# Reviewing an antibody interface with a C-deglycosylation enzyme subunit

The starting design is an antibody Fv modelled against the beta subunit of a C-deglycosylation enzyme from Micrococcales.

Target: MLASQIIEPGTLVATNDRVSVSVRMPWYRSLPLSSLTGIALSIDGVDVPRESITWKTTDGGSYLLDELAPRHDKWWFVLDSARIEGDLPDLPHGTEYEVHVHIGLHIPYLPVGEGFITIEEQDKKTMEMQMAL

Starting design: VH: DVQLQESGPSLVKPSQTLSLTCSVTGDSKNSIRRSWIRKFPGNRLEYMGYVTLRQRTYYNPSLKSRISITRDTSKNQYYLDLNSVTTEDTATYYCANGGLDYWGQGTLVTVSA VL: DIVLTQSPATLSVTPGNSVSLSCRASQSVHFSLHWYQQKSHESPRLLIKYSKTLESGIPSRFSGSGSGTDFTLSINSVETEDFGMYFCQQSVSYPYTFGGGTKLEIK

Computed backbone of the complex, before any changes:
Amino acid sequence: MLASQIIEPGTLVATNDRVSVSVRMPWYRSLPLSSLTGIALSIDGVDVPRESITWKTTDGGSYLLDELAPRHDKWWFVLDSARIEGDLPDLPHGTEYEVHVHIGLHIPYLPVGEGFITIEEQDKKTMEMQMAL
Amino acid sequence: DVQLQESGPSLVKPSQTLSLTCSVTGDSKNSIRRSWIRKFPGNRLEYMGYVTLRQRTYYNPSLKSRISITRDTSKNQYYLDLNSVTTEDTATYYCANGGLDYWGQGTLVTVSA
Amino acid sequence: DIVLTQSPATLSVTPGNSVSLSCRASQSVHFSLHWYQQKSHESPRLLIKYSKTLESGIPSRFSGSGSGTDFTLSINSVETEDFGMYFCQQSVSYPYTFGGGTKLEIK
Repeated sequence: MLASQIIEPGTLVATNDRVSVSVRMPWYRSLPLSSLTGIALSIDGVDVPRESITWKTTDGGSYLLDELAPRHDKWWFVLDSARIEGDLPDLPHGTEYEVHVHIGLHIPYLPVGEGFITIEEQDKKTMEMQMAL
Repeated sequence: DVQLQESGPSLVKPSQTLSLTCSVTGDSKNSIRRSWIRKFPGNRLEYMGYVTLRQRTYYNPSLKSRISITRDTSKNQYYLDLNSVTTEDTATYYCANGGLDYWGQGTLVTVSA
Repeated sequence: DIVLTQSPATLSVTPGNSVSLSCRASQSVHFSLHWYQQKSHESPRLLIKYSKTLESGIPSRFSGSGSGTDFTLSINSVETEDFGMYFCQQSVSYPYTFGGGTKLEIK
């Protein structure tokens, strides 16, 4: 249920050799960015290199995945989309692609042992590449 | 439903160029990445590189000065050229999609005087 | 390059028993670790993507687990068709790298 609601339809964009898509929270409550334990994005089975992936917030913030752990001060709200963007050149417009997103989260208010309850969710949707704004 | 097939010589002399062709049939003729992988004697796999629809390439740094990967979309084929081969380049060569979900049957290339 | 170390190198098993194969990464690959099977005279076949997601058509006796640096492929009740080589592969960065393989053979 929540997995099928991660990828926002119609939000796949490629410009300047980068690809991006909008994602919604796969949990029923907002979480800080430090809760993100992992992200994978692929297009037609081809992974976007993890080191190139940025997480973009609606307020214009942009973070590499390795910069997220200390970001207790920035939040992914259940009503807001985030953009994940990374390097994947040569994606023609006007054709459909299969987008696969895998997101790992820990739930900071649900401790277990020395860590936290962790969730892993994925979503896969086929959509047309849109023109950049 | 995607099928990939390697072709080319099975024997190449040292210092020559190893040239292989991958022919692709089925629904993925416009796949966004076309890859080459090789398997050495002793089961070591090495990712060699890829080519895109618009001829953008990535090459494993271990091979960068010797490798060329090119693509002919109209024939649904792509190619591997490996220059200045030695006996250490003896391996089974595979073509594959970028996600490595579909592989060719592989072709053994022996480099020997 | 990210080094993937598989153990054991060879695993002998009687059909019907269960086995686990290990893959360890030299640095975190998070969940971008995939498993392949290669039988004699065949090309590699993708079994599991992203540590634990079975590919379409793969029997449910196969399962994967782990994240970060330590990963396991498990085969519950090994069948005679399962014998062959098993490789792990990381896709977190180029070049993609493979483990050295585990040979699963009949006892």

Numbering runs sequentially along each chain. Binder residues are marked heavy or light, and unmarked residues belong to the target. The heavy chain sits on V46 and the P89–P92 loop. The light chain covers the neighbouring strands around A40, H100 and H102, and hydrogen-bonds to D47 and R50.

All structures and outcomes here are model predictions, untested by experiment. Each round starts from the current lead, the best design so far.

## The heavy CDRs and light CDR3

Round 1 combines heavy R54W + heavy G99L + light V92L, and the computed result is far weaker binding. The variant has no reliable placement on the target. Tryptophan cannot keep the salt bridge from heavy R54 to D90, and leucine may crowd G45 and V46, which heavy G99 only grazes. The starting design stays.

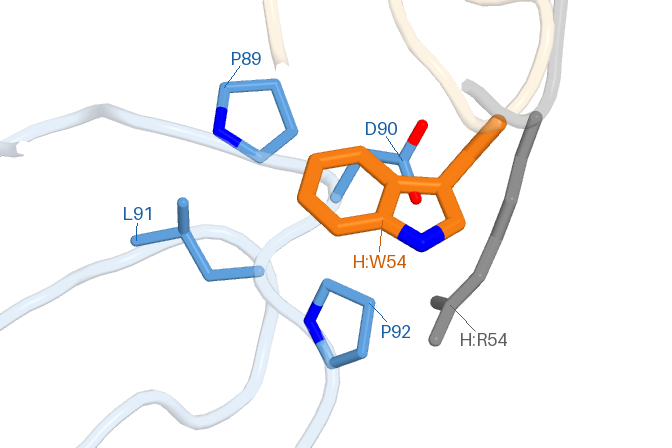
Heavy R54W beside target P89, D90, L91 and P92, with the old side chain gray, the new one orange and the target blue. Dashes in these pictures mark polar contacts in a single prediction; only those that persist from model to model count as bonds in the text.

With heavy R33Y + light V92T in place, round 2 is predicted to bind better. Heavy Y33 keeps the contact with V46 and the hydrogen bond to the P89 backbone, and adds L88. An aromatic ring plausibly suits this nonpolar patch better than a charge. Light T92 stops packing against R50 but preserves their backbone hydrogen bond. Both mutations enter the lead.

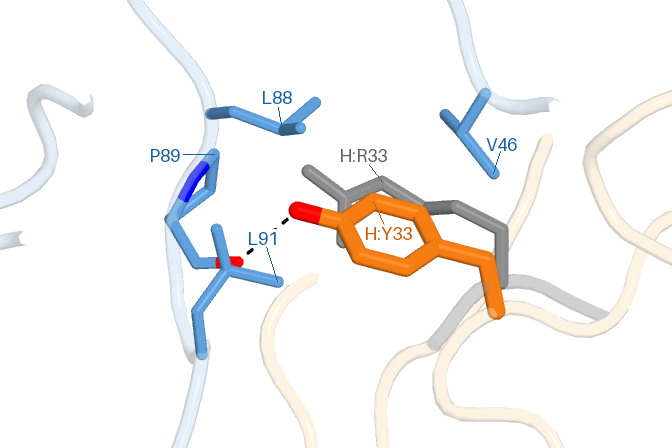
Heavy R33Y with target V46, L88, P89 and L91.

Versus the current lead, round 3's heavy Y33R + light Y94F + light Y96R is predicted to bind far worse and is dropped. No dependable pose emerges. It removes the new tyrosine, alters the ring against P49 and puts a charge near D47. The starting design docks with heavy R33, so the reversal alone is an unlikely explanation.

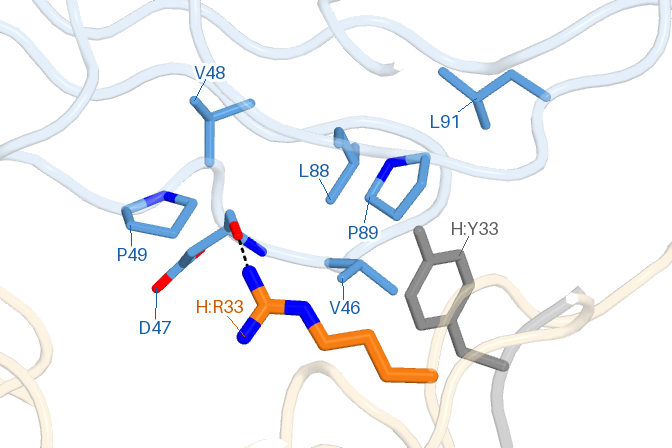
Heavy Y33R with target V46, D47, L88, P89 and L91.

## The strand face and its flanks

Introduce light F31Y + light Y50R + light S91A in round 4, and the model gives a steep decline in binding. Light R50 gains a salt bridge to D47 and hydrogen bonds to S42 and H100, while light Y31 bonds to E120. However, position 50 loses its packing on D47 and H102, position 31 leaves I103 and G104, and alanine cannot hydrogen-bond to D47. The new polar contacts apparently fail to compensate, and the lead stands.

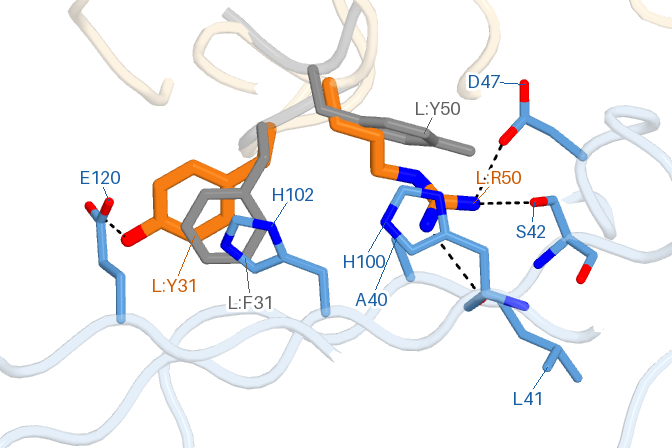
Light Y50R and light F31Y with target A40, S42, D47, H100, H102 and E120.

In round 5, predicted engagement by light S32I + light K49Y + light Y50T falls sharply, leaving no trustworthy pose. Light S32 and light K49 make only glancing contacts, whereas light Y50 bonds to D47 and lies against H100 and H102. Threonine is probably too short for that job. None is kept.

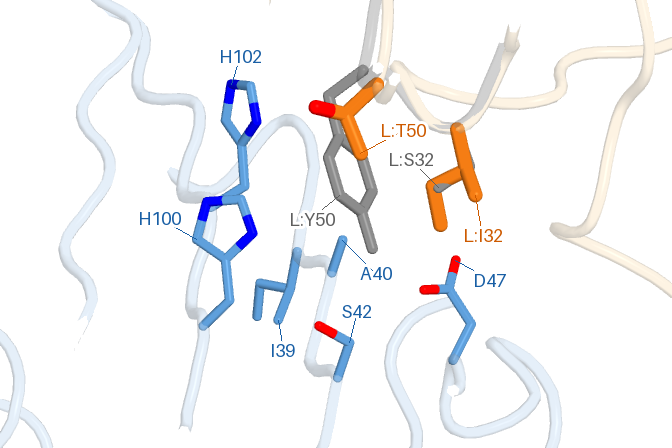
Light Y50T and light S32I with target A40, D47, H100 and H102.

Round 6 tries heavy I32Y + light Y50Q and computes as a weaker binder. Heavy Y32 keeps Y97 but loses L91. Light Q50 still rests on H100 and bonds to H102, but gives up D47. Each exchange costs a contact, and the lead is unchanged.

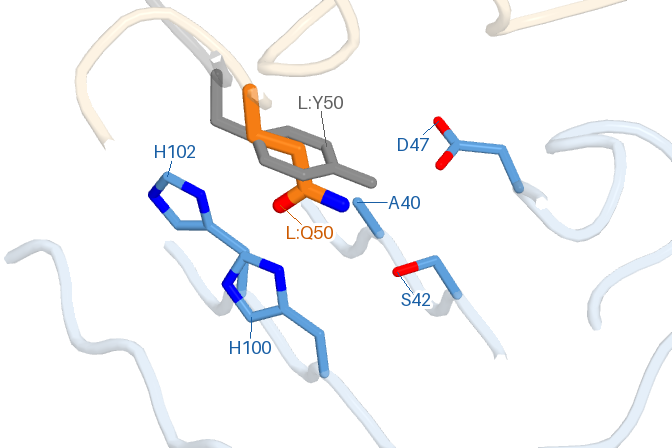
Light Y50Q with target S42, D47, H100 and H102.

With heavy T52S + light F31L, round 7 is expected to bind far worse and is set aside. The model cannot place it with confidence. Serine retains the hydroxyl that heavy T52 offers D90, but leucine lacks the flat ring that light F31 spreads across G38, H102, I103, G104 and E120.

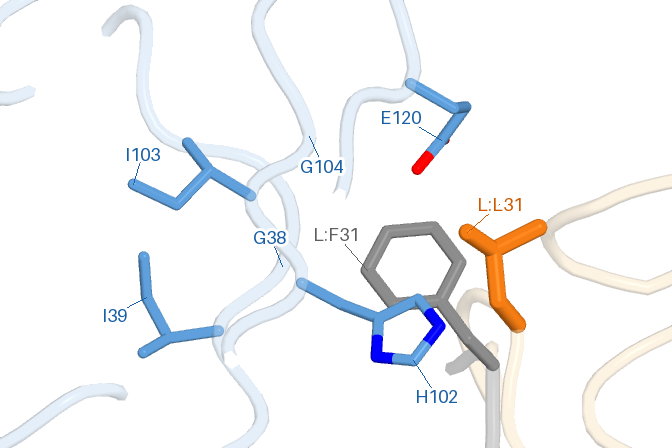
Light F31L with target G38, H102, I103, G104 and E120.

## Around the P89–P92 loop

Against the current lead, heavy R56S + light S32V is predicted to bind better in round 8. Heavy position 56 loses its salt bridge to D17 and has no lasting contact, while light V32 only brushes A40 and D47, as serine did. Light F31 shifts from G104 and E120 toward I39 and A40. These contacts do not clearly explain the gain. Both mutations carry forward.

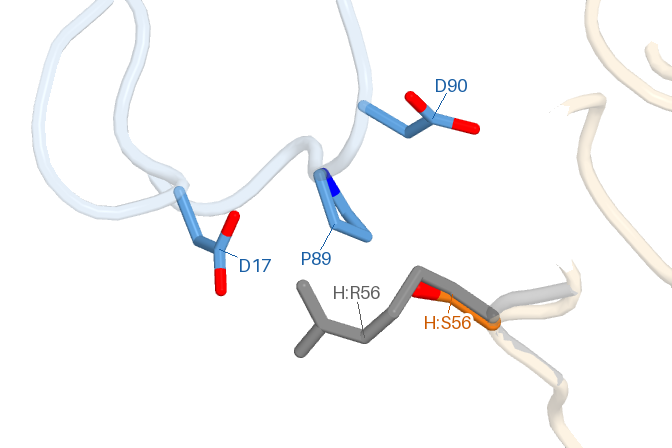
Heavy R56S with target D17, P89 and D90.

Round 9 introduces heavy I32W + heavy G99M, and predicted binding declines steeply, with no settled pose. Heavy I32 fits against L91 and P92, where tryptophan may be too bulky. Methionine also adds volume beside G45 and V46. The lead holds.

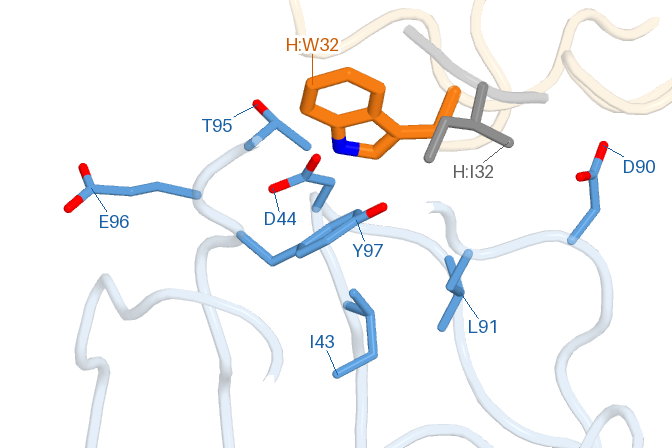
Heavy I32W with target I43, D44, L91 and Y97.

For heavy T52S + light T53N in round 10, modelled engagement strengthens, and the pair joins the lead. The hydrogen bonds to D90 and Q122, respectively, both survive. Heavy Y33 adds L91, heavy S56 meets P89, and light F31 trades I39 and A40 for E120, so the gain may reflect a small reseating. Since heavy S52 is tolerated here, light F31L becomes the likelier cause in round 7.

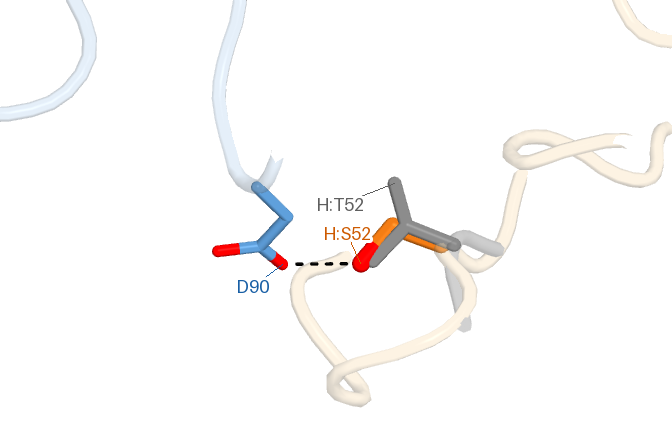
Heavy T52S with target D90.

Round 11 makes heavy S52N + light N53Q at the same positions, and computed binding is far weaker. No credible pose remains. Both side chains are still polar but longer, which may spoil the hydrogen-bond geometry at D90 or Q122. Neither is retained.

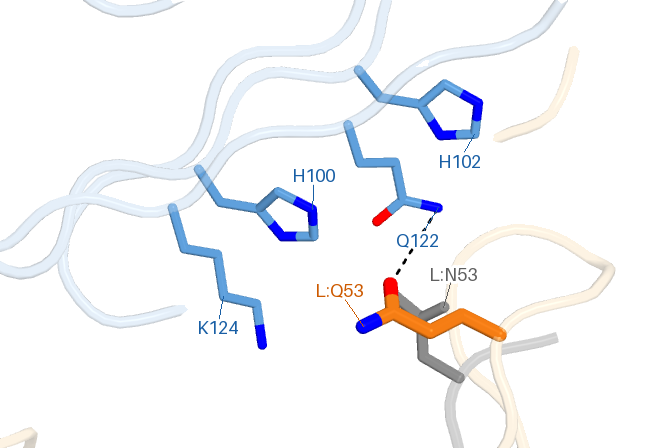
Light N53Q with target H100, H102, Q122 and K124.

With heavy Y33K + heavy G99T, round 12 is predicted to bind far worse and is discarded. Its placement is uncertain. Lysine replaces a ring that now contacts V46, L88, P89 and L91, and threonine puts a branched side chain where glycine had none. Either could disturb the fit.

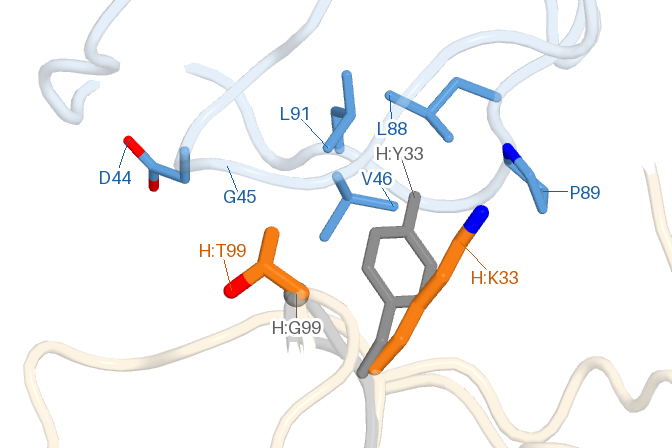
Heavy Y33K and heavy G99T with target G45, V46, L88, P89 and L91.

## The D44–E51 stretch and light CDR1

Compared with the current lead, round 13's heavy K29R + light S91Y + light S93T is predicted to bind far worse and yields no reliable complex. Arginine could in principle keep the salt bridge to D44, and threonine the hydrogen bond to E51. The most drastic change is tyrosine for the small serine bonded to D47, making crowding a reasonable guess. The lead stays.

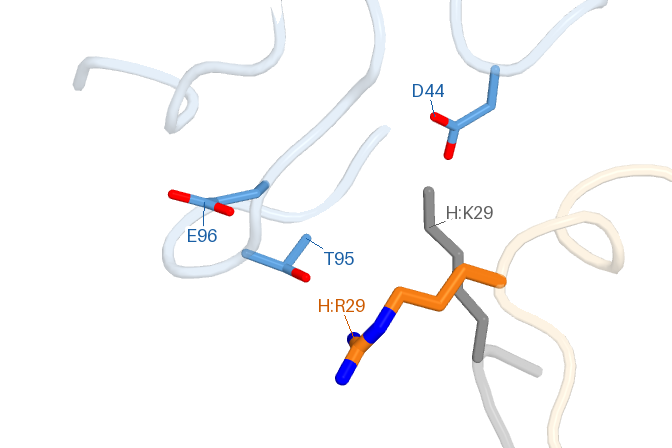
Heavy K29R with target D44, T95 and E96.

Introduce heavy R54K + heavy D101N + light H30F in round 14, and predicted binding improves. Light H30 bonds to the backbone of G38 and I39. Phenylalanine gives up those bonds but packs across G38, I39, A40, H102, I103 and G104. Heavy K54 rests on D90 as arginine did, and heavy position 101 stays out of steady contact. The broader packing is the likeliest contributor, though it is not isolated. All three enter the lead.

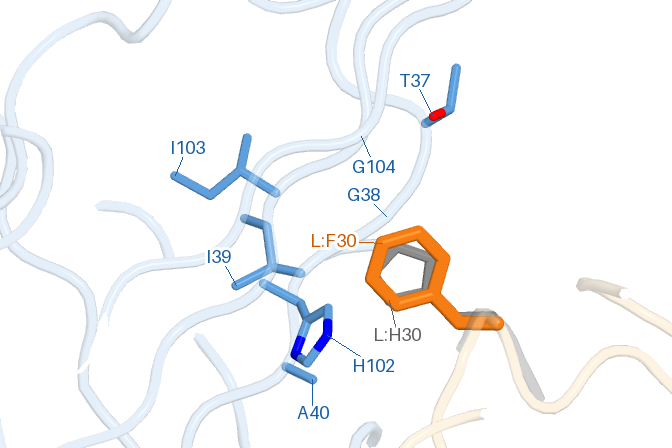
Light H30F with target G38, I39, A40, H102, I103 and G104.

In round 15, modelled engagement by heavy S52D + heavy G99R drops sharply, with no convincing pose. Aspartate brings a negative charge to a position that hydrogen-bonds with D90, inviting repulsion. Arginine may be too large beside G45 and V46. Both are left behind.

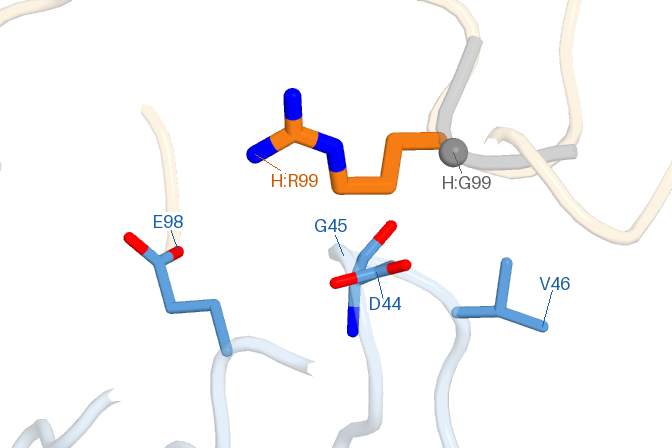
Heavy G99R with target D44, G45, V46 and E98.

Round 16 tests light F30Q + light F31Y, for which the computation gives far weaker binding and no secure placement. Glutamine removes the ring covering the strands, and tyrosine adds a hydroxyl near H102 and E120. Light F31Y also features in round 4's predicted decline, so it may share the blame. The lead is unchanged.

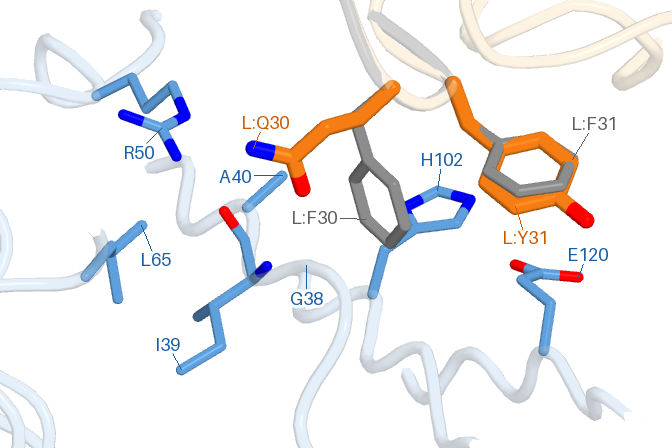
Light F30Q and light F31Y with target G38, I39, A40, H102 and E120.

With heavy K54M + light S91Y, round 17 is expected to bind far worse and is not adopted. The model finds no firm pose. Methionine removes a positive charge beside D90, and tyrosine again replaces the compact serine at D47. The echo of round 13 suggests that light position 91 has little room.

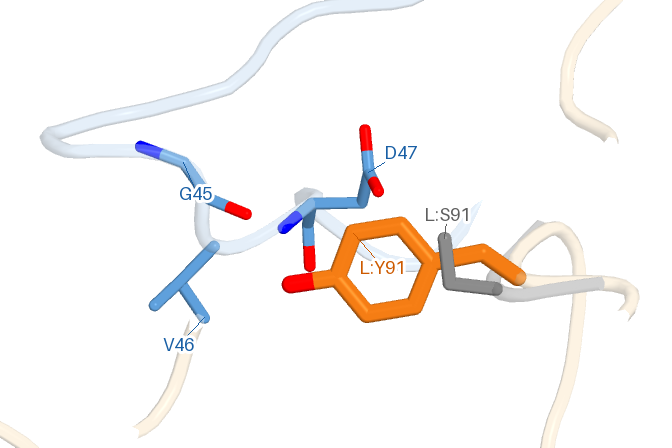
Light S91Y with target G45, V46 and D47.

## What the target wants

The best design is the round 14 lead, which has a confidently modelled interface and is predicted to bind far better than the start. It carries heavy R33Y + T52S + R54K + R56S + D101N and light H30F + S32V + T53N + V92T.

Final design: VH: DVQLQESGPSLVKPSQTLSLTCSVTGDSKNSIYRSWIRKFPGNRLEYMGYVSLKQSTYYNPSLKSRISITRDTSKNQYYLDLNSVTTEDTATYYCANGGLNYWGQGTLVTVSA VL: DIVLTQSPATLSVTPGNSVSLSCRASQSVFFVLHWYQQKSHESPRLLIKYSKNLESGIPSRFSGSGSGTDFTLSINSVETEDFGMYFCQQSTSYPYTFGGGTKLEIK

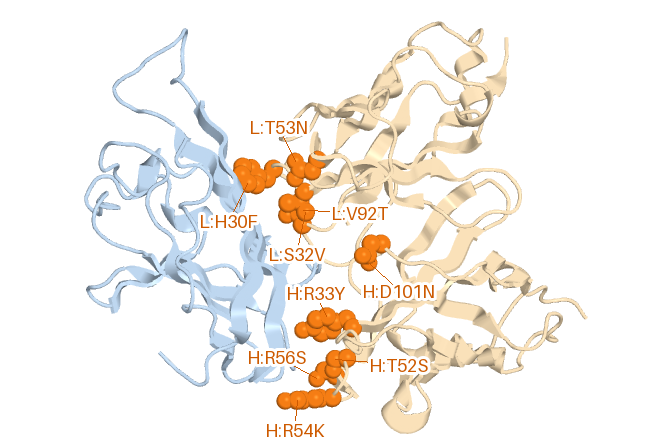
The whole final complex, with the target pale blue, the binder pale orange and the side chains that differ from the start as orange spheres.

Mutations always come in groups here, so single-position preferences are inferences. The predictions favor aromatic rings on the broad surfaces: heavy Y33 on V46, L88, P89 and L91, light F30 and light F31 across the strands around H102, and light Y50 against D47, H100 and H102. Heavy I32 supplies a moderate-sized hydrophobic contact with L91 and P92.

They also favor compact polar partners: heavy S52 and heavy S56 for D90, light S91 for D47, light S93 for E51 and light N53 for Q122. Lysines at heavy 29, heavy 54 and light 52 sit by the acidic D44, D90 and E120.

The predictions argue against giving up those rings for extra polar contacts, enlarging light S91 or heavy I32, and putting an amide or acid at heavy 52. Heavy G99 is best left as glycine, since every variant that replaces it is predicted to bind far worse.